The target is proteasome assembly chaperone 3, a protein that helps build the proteasome core.

Target sequence: MFTFLNVLLICLFLFQDRKKTMSTPPLIRSKQTEKSINGISTQVVCTEFSNYIFIVLTQYGKIGTLVSVTPDSRSGDISTPMFTTKVLLGKEEALTHVCAKNLATFVSQEAGNRPVLLGLALKDSSIEAIKAMKDVIKSCQVW

The site combines a largely hydrophobic helix, from Phe4 to the basic Arg18 and Lys19, with strands and loops bearing Phe49, Phe54, Ile63, Leu88, Leu89 and Leu117.

The binder is a 72-residue miniprotein. Its first helix meets the basic end of the target helix, its second helix and the following loop reach the strands and loops, and its third helix spans both regions. All structures and binding outcomes here come from computed models of the complex, not from measurements. Each variant is compared with the parent, the best design so far.

Starting binder: MSPEELREYFRRRVREYAEEYGVSEEELYELYEEEFDGPIGLQPFLGSDEDAEELVDYIVLFVVALALMRNQ

Here is the predicted structure of the unmutated complex.
């Protein structure tokens, strides 16, 4: 069984190899895992770039829809933290925004309010599955 | 950077990396459309121009990696 994760590992190697010729090459951390959630193979990759956290969460073996999750710049005390989601590439659906907020808000908060870029390709977007996926993302913490 | 500028950067990187790694531009565009559920060209990422270029480089290298693995 060929895994999507091997492609991403090669991609990261190529990306880092190109950066090593820079005068100040960036350090890129990445962690990845695969776990079955409700009988569906689920792959997570978390990569720390200079100014954002990139998360791929896929049940189709592809990156799918790219969504940015960015904290709103606010100074007042608001009872609920505000995050903006924007589909950068892929289909614009309300469920995509809901899933992205649930999956990535805590990551941005823990990462010092850095934006999170999330690649989503889900078969199961139930509340139960989303909770399990957050745990998998946490096990791949690079922030 | 404008969406048009980002799309031009994307096209330039596809051409450059196709030549460097010995894969066809046509295959890279086909793989890109298979892997992402949207049109070619990213809307501006909320970060700096450098962050947007970094993301494009990563995405193009991802489809290059796909092409290299398929052709092995």
């Amino acid at each position: 069984m060929f895994t999507f994760l091997n492609v991403l590992l090669i991609c990261l190697f190529l990306f880092q190899d190109r950066k090593k010729t820079m005068s100040t090459p960036p350090l890129i951390r990445s962690k990845q895992t695969e776990k079955s959630i409700n009988g569906i193979s689920t792959q997570v990759v978390c990569t720390e770039f200079s100014n954002y956290i990139f998360i791929v969460l896929t049940q189709y073996g592809k990156i799918g829809t790219l969504v940015s999750v960015t904290p709103d710049s606010r100074s007042g005390d608001i009872s609920t933290p505000m995050f903006t989601t924007k589909v950068l590439l892929g289909k614009e659906e309300a469920l995509t925004h809901v899933c992205a907020k649930n999956l990535a808000t805590f990551v941005s908060q823990e990462a010092g309010n850095r934006p999170v870029l999330l690649g989503l390709a889900l078969k199961d977007s139930s509340i139960e599955a989303i909770k399990a996926m957050k745990d998998v993302i946490k096990s791949c913490q690079v922030w | 950077m404008s969406p048009e500028e980002l799309r031009e950067y994307f096209r330039r990187r596809v051409r450059e990396y196709a030549e460097e790694y010995g894969v066809s531009e046509e295959e890279l565009y086909e793989l890109y459309e298979e892997e992402f559920d949207g049109p070619i060209g990213l809307q501006p990422f909320l970060g700096s121009d450098e962050d947007a270029e970094e993301l494009v480089d990563y995405i193009v290298l991802f489809v290059v990696a796909l092409a290299l693995m398929r052709n092995q």

## Variant 1

What does Q43R do in the binder's loop?

Prediction: Q43R ranks about level with the parent and is not kept. Gln43 only grazes target Leu88, while arginine hydrogen-bonds to the backbone of target Val87, for no evident benefit.

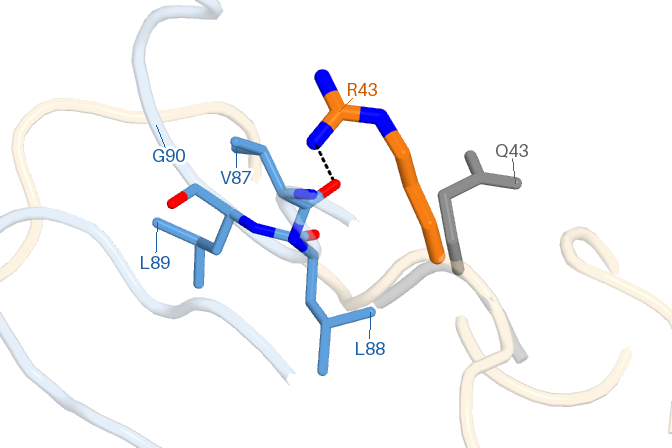
Q43R beside target Val87 and Leu88, with the old side chain gray, the new one orange and target residues blue. Dashes in these pictures mark polar contacts in a single prediction; a bond that most other predictions lack is treated as absent in the text.

## Variant 2

Does adding a methyl group to the loop, G38A, matter?

Prediction: G38A ranks better and becomes the parent. Gly38 brushes target Leu89 and Gly90, whereas alanine rests against Gly90. Nearby, binder Glu35 trades a hydrogen bond with target Gly64 for one with the Ile63 backbone. Closer packing or a less flexible loop may explain the gain.

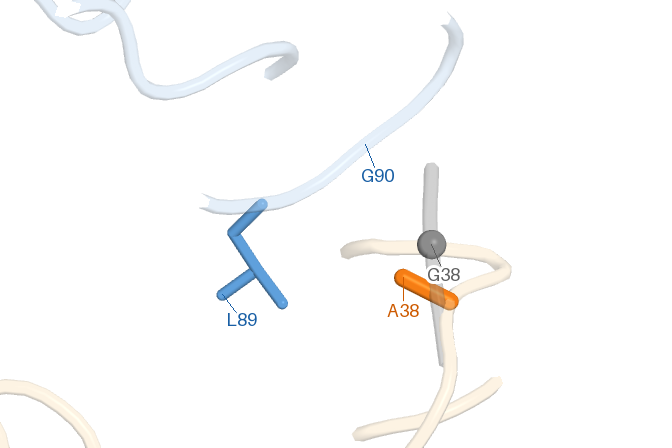
G38A with target Leu89 and Gly90.

## Variant 3

What happens when F62M replaces a ring in helix 3 with a flexible chain?

Prediction: Predicted binding is essentially unchanged, and Phe62 stays. Methionine keeps target Leu8, Cys11 and Ile63 but gives up Phe4 and Val7. Partial coverage of this hydrophobic patch seems sufficient.

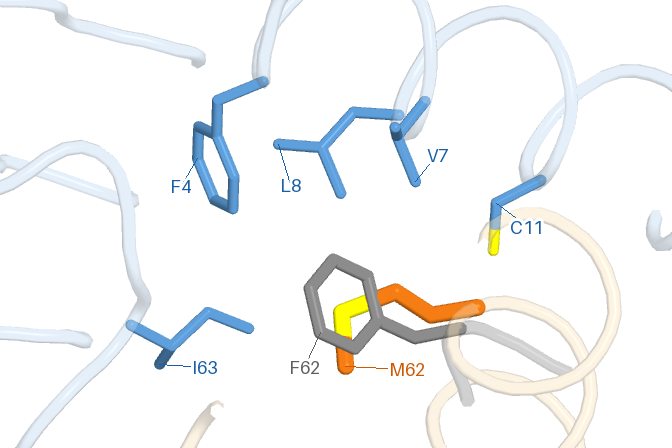
F62M among target Phe4, Val7, Leu8, Cys11 and Ile63.

## Variant 4

How does Y58R, one turn earlier, fare?

Prediction: Y58R ranks far worse and is dropped. Tyr58 lies against target Cys11, Phe15, Phe49 and Phe54. The variant cannot be placed reliably, so its contacts are unknown, but burying a charge in this nonpolar pocket is probably costly.

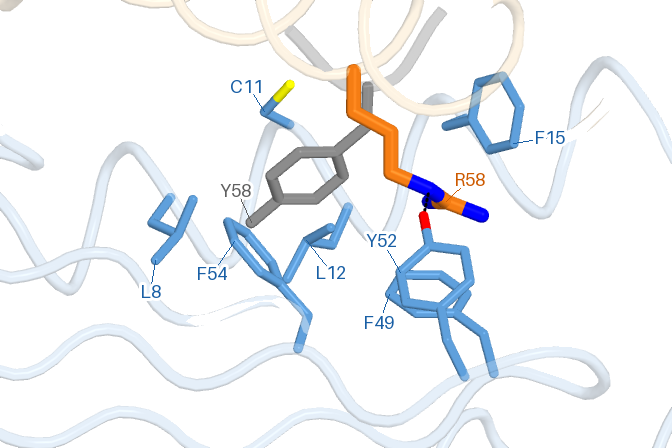
Y58R with target Cys11, Phe15, Phe49 and Phe54.

## Variant 5

What comes of Q43N/L66P, in the loop and helix 3?

Prediction: The pair is a poorer predicted binder, so the parent stands. Gln43 now lies against target Leu88, which the shorter asparagine hardly reaches. Pro66 keeps leucine's contact with target Val7, but proline lacks a backbone NH and may strain the helix. Either substitution could be responsible.

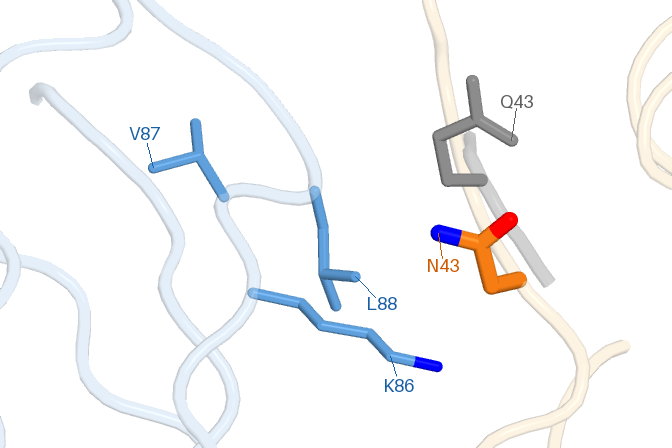
Q43N near target Lys86, Val87 and Leu88.

## Variant 6

And an aromatic ring at that loop position, Q43F?

Prediction: Predicted affinity is about the same, and Gln43 remains. Both side chains contact target Leu88, so extra hydrophobic surface appears to add little here.

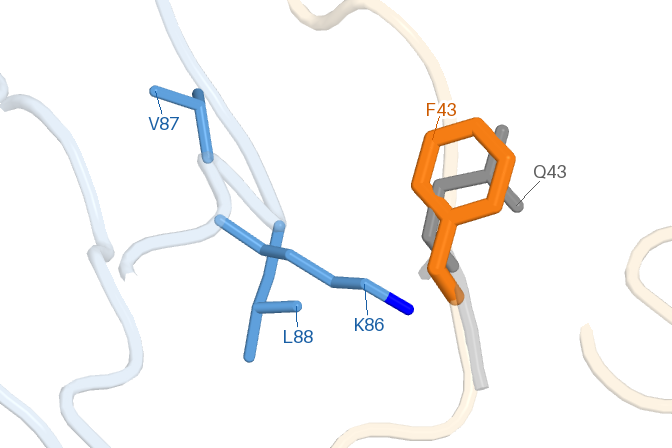
Q43F near target Lys86, Val87 and Leu88.

## Variant 7

What follows when E54A removes a charge from helix 3?

Prediction: Predicted binding is reduced, and Glu54 is retained. Glutamate touches target Phe15, forms a salt bridge with Lys19 and hydrogen-bonds to Ser50. Alanine keeps only Phe15, which points to the lost polar contacts as the likely cost.

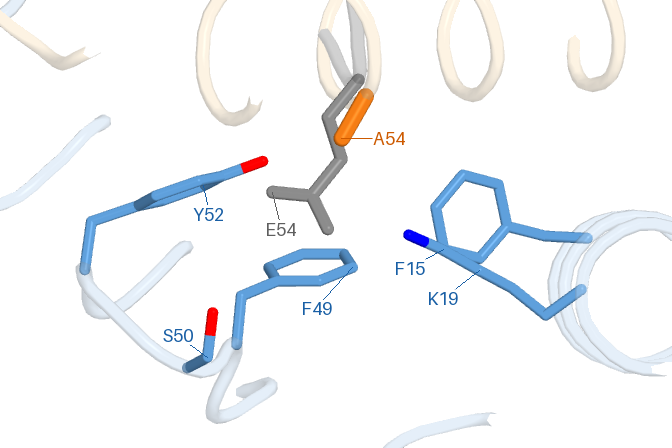
E54A with target Phe15, Lys19 and Ser50.

## Variant 8

How does the target respond to larger side chains in helices 1 and 3, Y17W/L61Y?

Prediction: This variant ranks far worse and is discarded. In the parent, Tyr17 lies against and hydrogen-bonds to target Arg18, while binder Leu61 touches target Leu14, Phe15 and Arg18. No dependable arrangement emerges for the variant, so crowding around Arg18 is only a plausible guess.

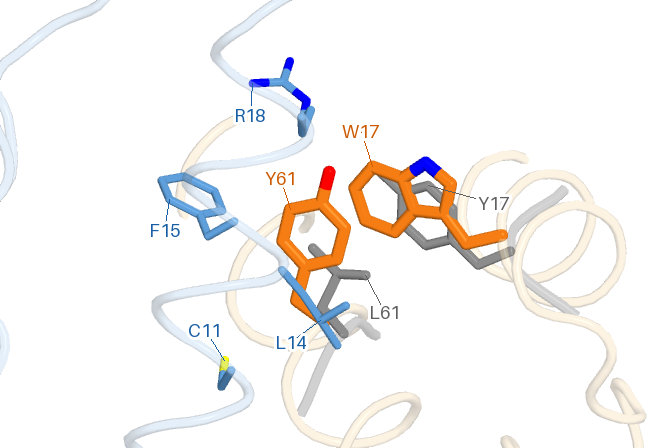
Y17W/L61Y around target Leu14, Phe15 and Arg18.

## Variant 9

What about E35Q/L55M, in helices 2 and 3?

Prediction: Predicted affinity is higher, and both substitutions carry forward. Like glutamate, Gln35 leans on target Lys62, but its backbone now pairs with those of target Ile63 and Gly64. Binder Asp37 gains a salt bridge to Lys62 and a backbone bond to Gly64. Met55 keeps target Leu117 and loses Leu66. Better backbone pairing may be the reason, though neither substitution is tested alone.

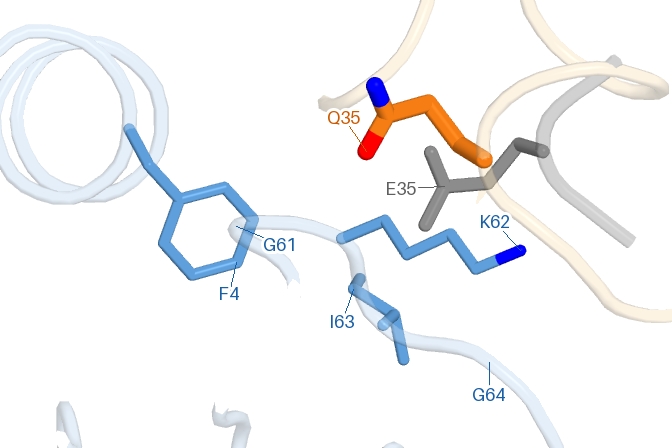
E35Q beside target Lys62, Ile63 and Gly64.

## Variant 10

What if one loop residue grows and another shrinks, as in A38Y/Q43A?

Prediction: The pair ranks worse and is set aside. Despite its size, Tyr38 only skims the target near Gly90, much as alanine does in this parent. Ala43 preserves the backbone bond to target Leu88 but loses glutamine's packing with Lys86 and Leu88. That loss, or poorly accommodated bulk at position 38, may account for the result.

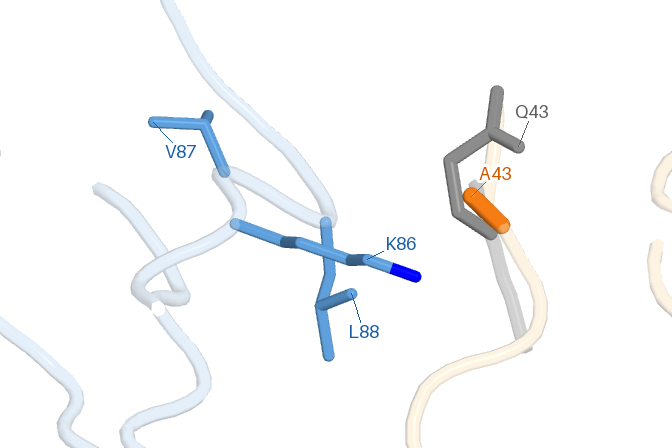
Q43A alongside target Lys86, Val87 and Leu88.

## Variant 11

Y32D/D37M adds an acid to helix 2 and removes one from the loop; what is the effect?

Prediction: Predicted affinity is far lower, and neither substitution is kept. Asp37 ties the loop to target Lys62, Gly64, Thr65 and Gly90, whereas methionine finds no lasting partner. Tyr32 touches target Leu89, but Asp32 sits by Lys62, Ile63 and Gly64 instead. Together the changes appear to shift this segment out of register.

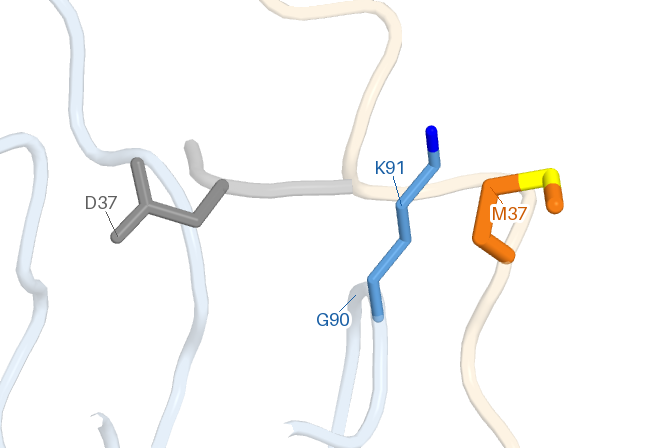
D37M near target Gly90 and Lys91, with the old binder superimposed on the new pose.

## Variant 12

How does a larger ring in helix 2, Y32W, compare?

Prediction: Y32W is a better predicted binder and becomes the parent. Both rings lie against target Leu89, so the contacts alone do not explain the gain. The broader indole may cover that leucine more fully.

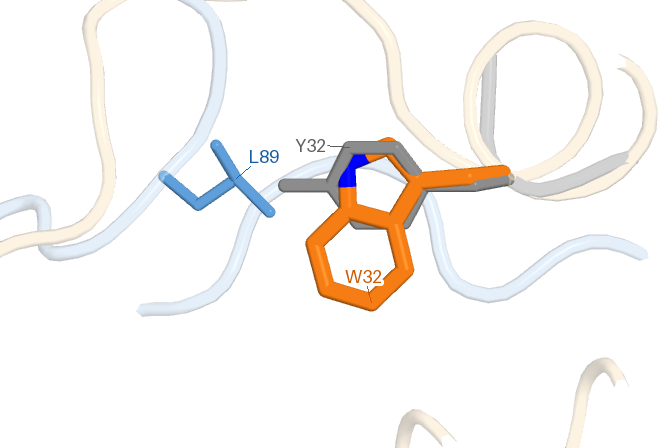
Y32W with target Leu89.

## Variant 13

What results from Y17F/L46P/E53L, spread over helix 1, the loop and helix 3?

Prediction: Predicted binding is improved, and all three are adopted. Pro46 keeps leucine's contacts with target Thr70 and Pro115, adds Tyr52, Ser68 and Leu117, and hydrogen-bonds to Tyr52 through its backbone. Phe17 stays against target Arg18 without tyrosine's hydrogen bond, and position 53 has no stable contact either way. Proline may hold the loop in a fitting shape, but its share cannot be separated.

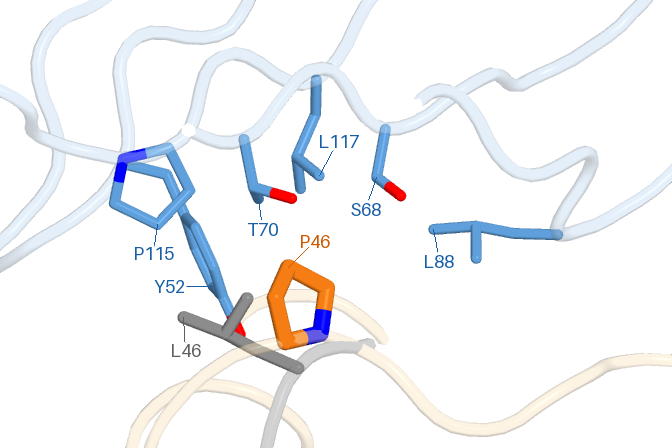
L46P among target Tyr52, Ser68, Thr70, Pro115 and Leu117.

## Variant 14

Does a more polar ring in helix 3, F62H, make a difference?

Prediction: F62H ranks about the same, leaving Phe62 in place. Histidine holds target Phe4, Val7, Leu8 and Ile63, losing only Cys11. As with methionine, this position seems tolerant.

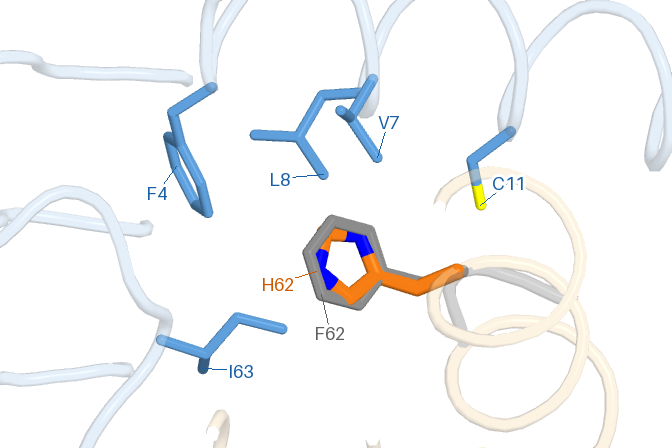
F62H among target Phe4, Val7, Leu8, Cys11 and Ile63.

## Variant 15

What do two aliphatic swaps in helix 3, I59L/L66V, bring?

Prediction: The pair ranks better and is the new parent. Leu59 lightly touches target Phe54, Ile63 and Leu66, where isoleucine has no steady contact. Binder Val66, like the leucine it replaces, meets target Val7. Binder Asp37 gains hydrogen bonds to target Gly64 and Thr65, suggesting a subtle reseating that neither substitution can claim alone.

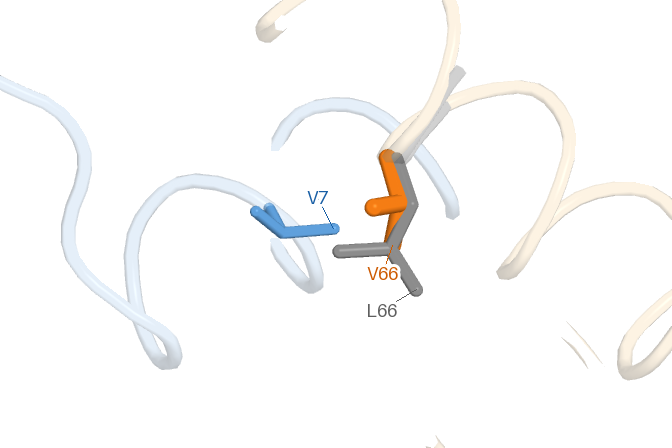
L66V next to target Val7.

## Variant 16

Where does F17W/E54P/L61F, in helices 1 and 3, land?

Prediction: It is a poorer predicted binder and is not retained. Pro54 loses the salt bridge to target Lys19 and most contact with Phe15. Trp17 scarcely reaches target Arg18, against which phenylalanine rests, while Phe61 keeps leucine's partners. The lost charge pair echoes E54A, although all three substitutions may contribute.

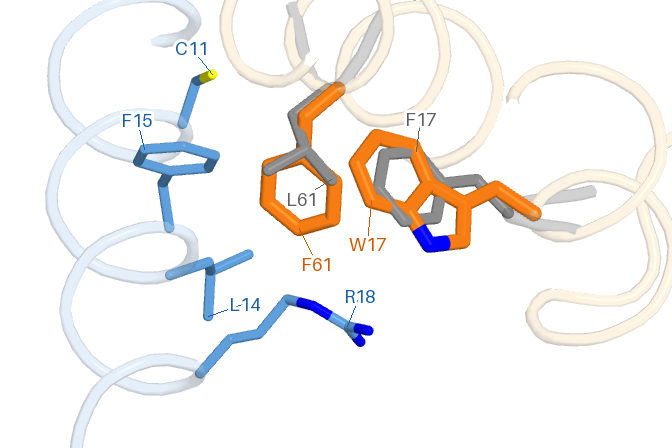
F17W/L61F around target Leu14, Phe15 and Arg18.

## Variant 17

What happens when L59W enlarges a side chain in helix 3?

Prediction: Predicted binding is greatly reduced, so Leu59 stays. Tryptophan turns leucine's glancing contacts into packing against target Phe54, Leu66 and Leu117. However, binder Asp37 loses its bond to the target Thr65 backbone, and binder Ile40 leaves target Val87. The bulky ring may wedge the loop away from its partners.

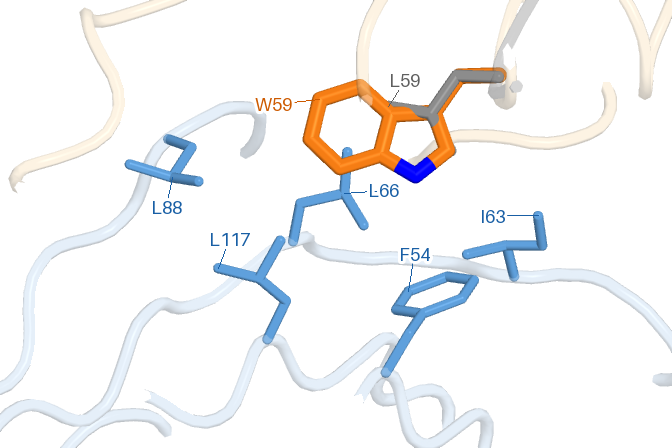
L59W with target Phe54, Ile63, Leu66 and Leu117.

## Variant 18

How does the loop take a polar residue at F36Q?

Prediction: F36Q ranks far worse and is rejected. Phe36 spans target Ile63 and Leu89, while glutamine reaches only Leu89. Binder Gln35 and Asp37 also lose backbone bonds to target Ile63 and Gly64, so the ring probably anchors the hydrogen bonding on either side of it.

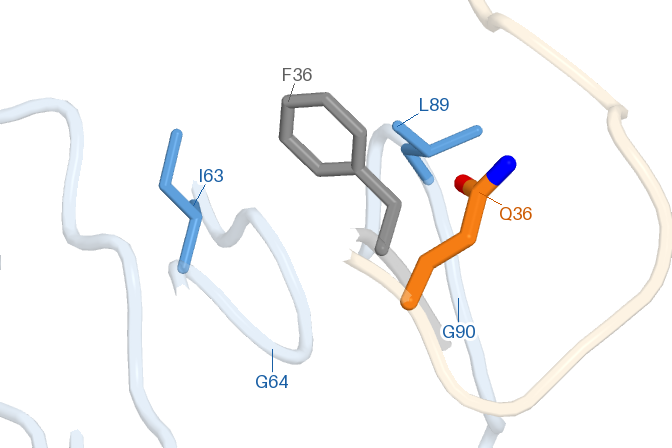
F36Q with target Ile63, Gly64 and Leu89.

## Variant 19

What about a shorter acid and a smaller ring in helix 3, E54D/Y58H?

Prediction: Predicted affinity is lower, and the parent holds. Asp54 keeps the salt bridge to target Lys19 but no longer packs against it. His58 keeps target Cys11, Phe15, Phe49 and Phe54 but loses Leu12. Looser packing at either position could be the cause.

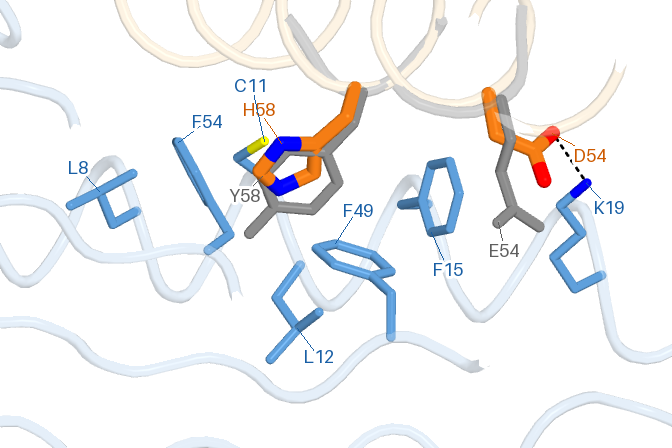
E54D/Y58H with target Leu12, Phe15, Lys19 and Phe49.

## The resulting design

The best design is variant 15, which carries Y17F/Y32W/E35Q/G38A/L46P/E53L/L55M/I59L/L66V and ranks far better than the start.

Final binder: MSPEELREYFRRRVREFAEEYGVSEEELYELWEEQFDAPIGLQPFPGSDEDALEMVDYLVLFVVAVALMRNQ

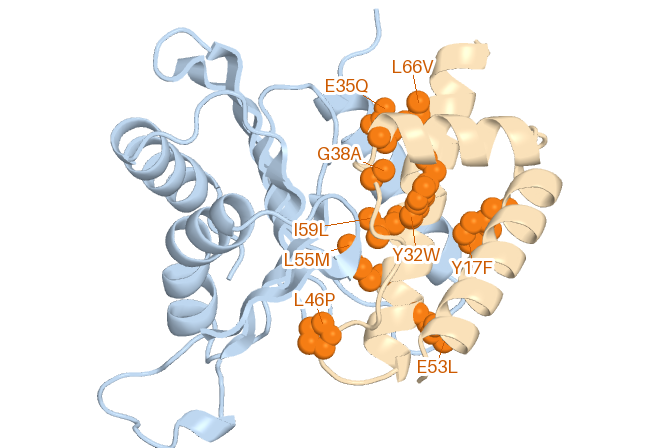
The final complex, with the target pale blue, the binder pale orange and side chains that differ from the start as orange spheres.

## What this target wants

Along binder helix 3, the predictions favor a hydrophobic face with Tyr58 in the target's aromatic pocket and Glu54 paired with target Lys19. Met55, Leu61, Phe62, Ala65, Val66 and Met69 complete that face, and position 62 also accepts methionine or histidine. From helix 1, Phe17 and Glu20 meet target Arg18.

In helix 2 and the loop, they favor aromatic Trp32 and Phe36 against target Leu89, with Gln35 and Asp37 hydrogen-bonding along target Ile63 to Thr65. Alanine suits position 38 and proline appears to suit 46, while arginine or phenylalanine at 43 offers no advantage.

The predictions disfavor arginine at binder position 58, tryptophan at 59, glutamine at 36 and loss of the acid at 54. On the weaker evidence of combined substitutions, they also argue against enlarging 17 and 61 together, placing proline in helix 3, and moving the acid from 37 to 32.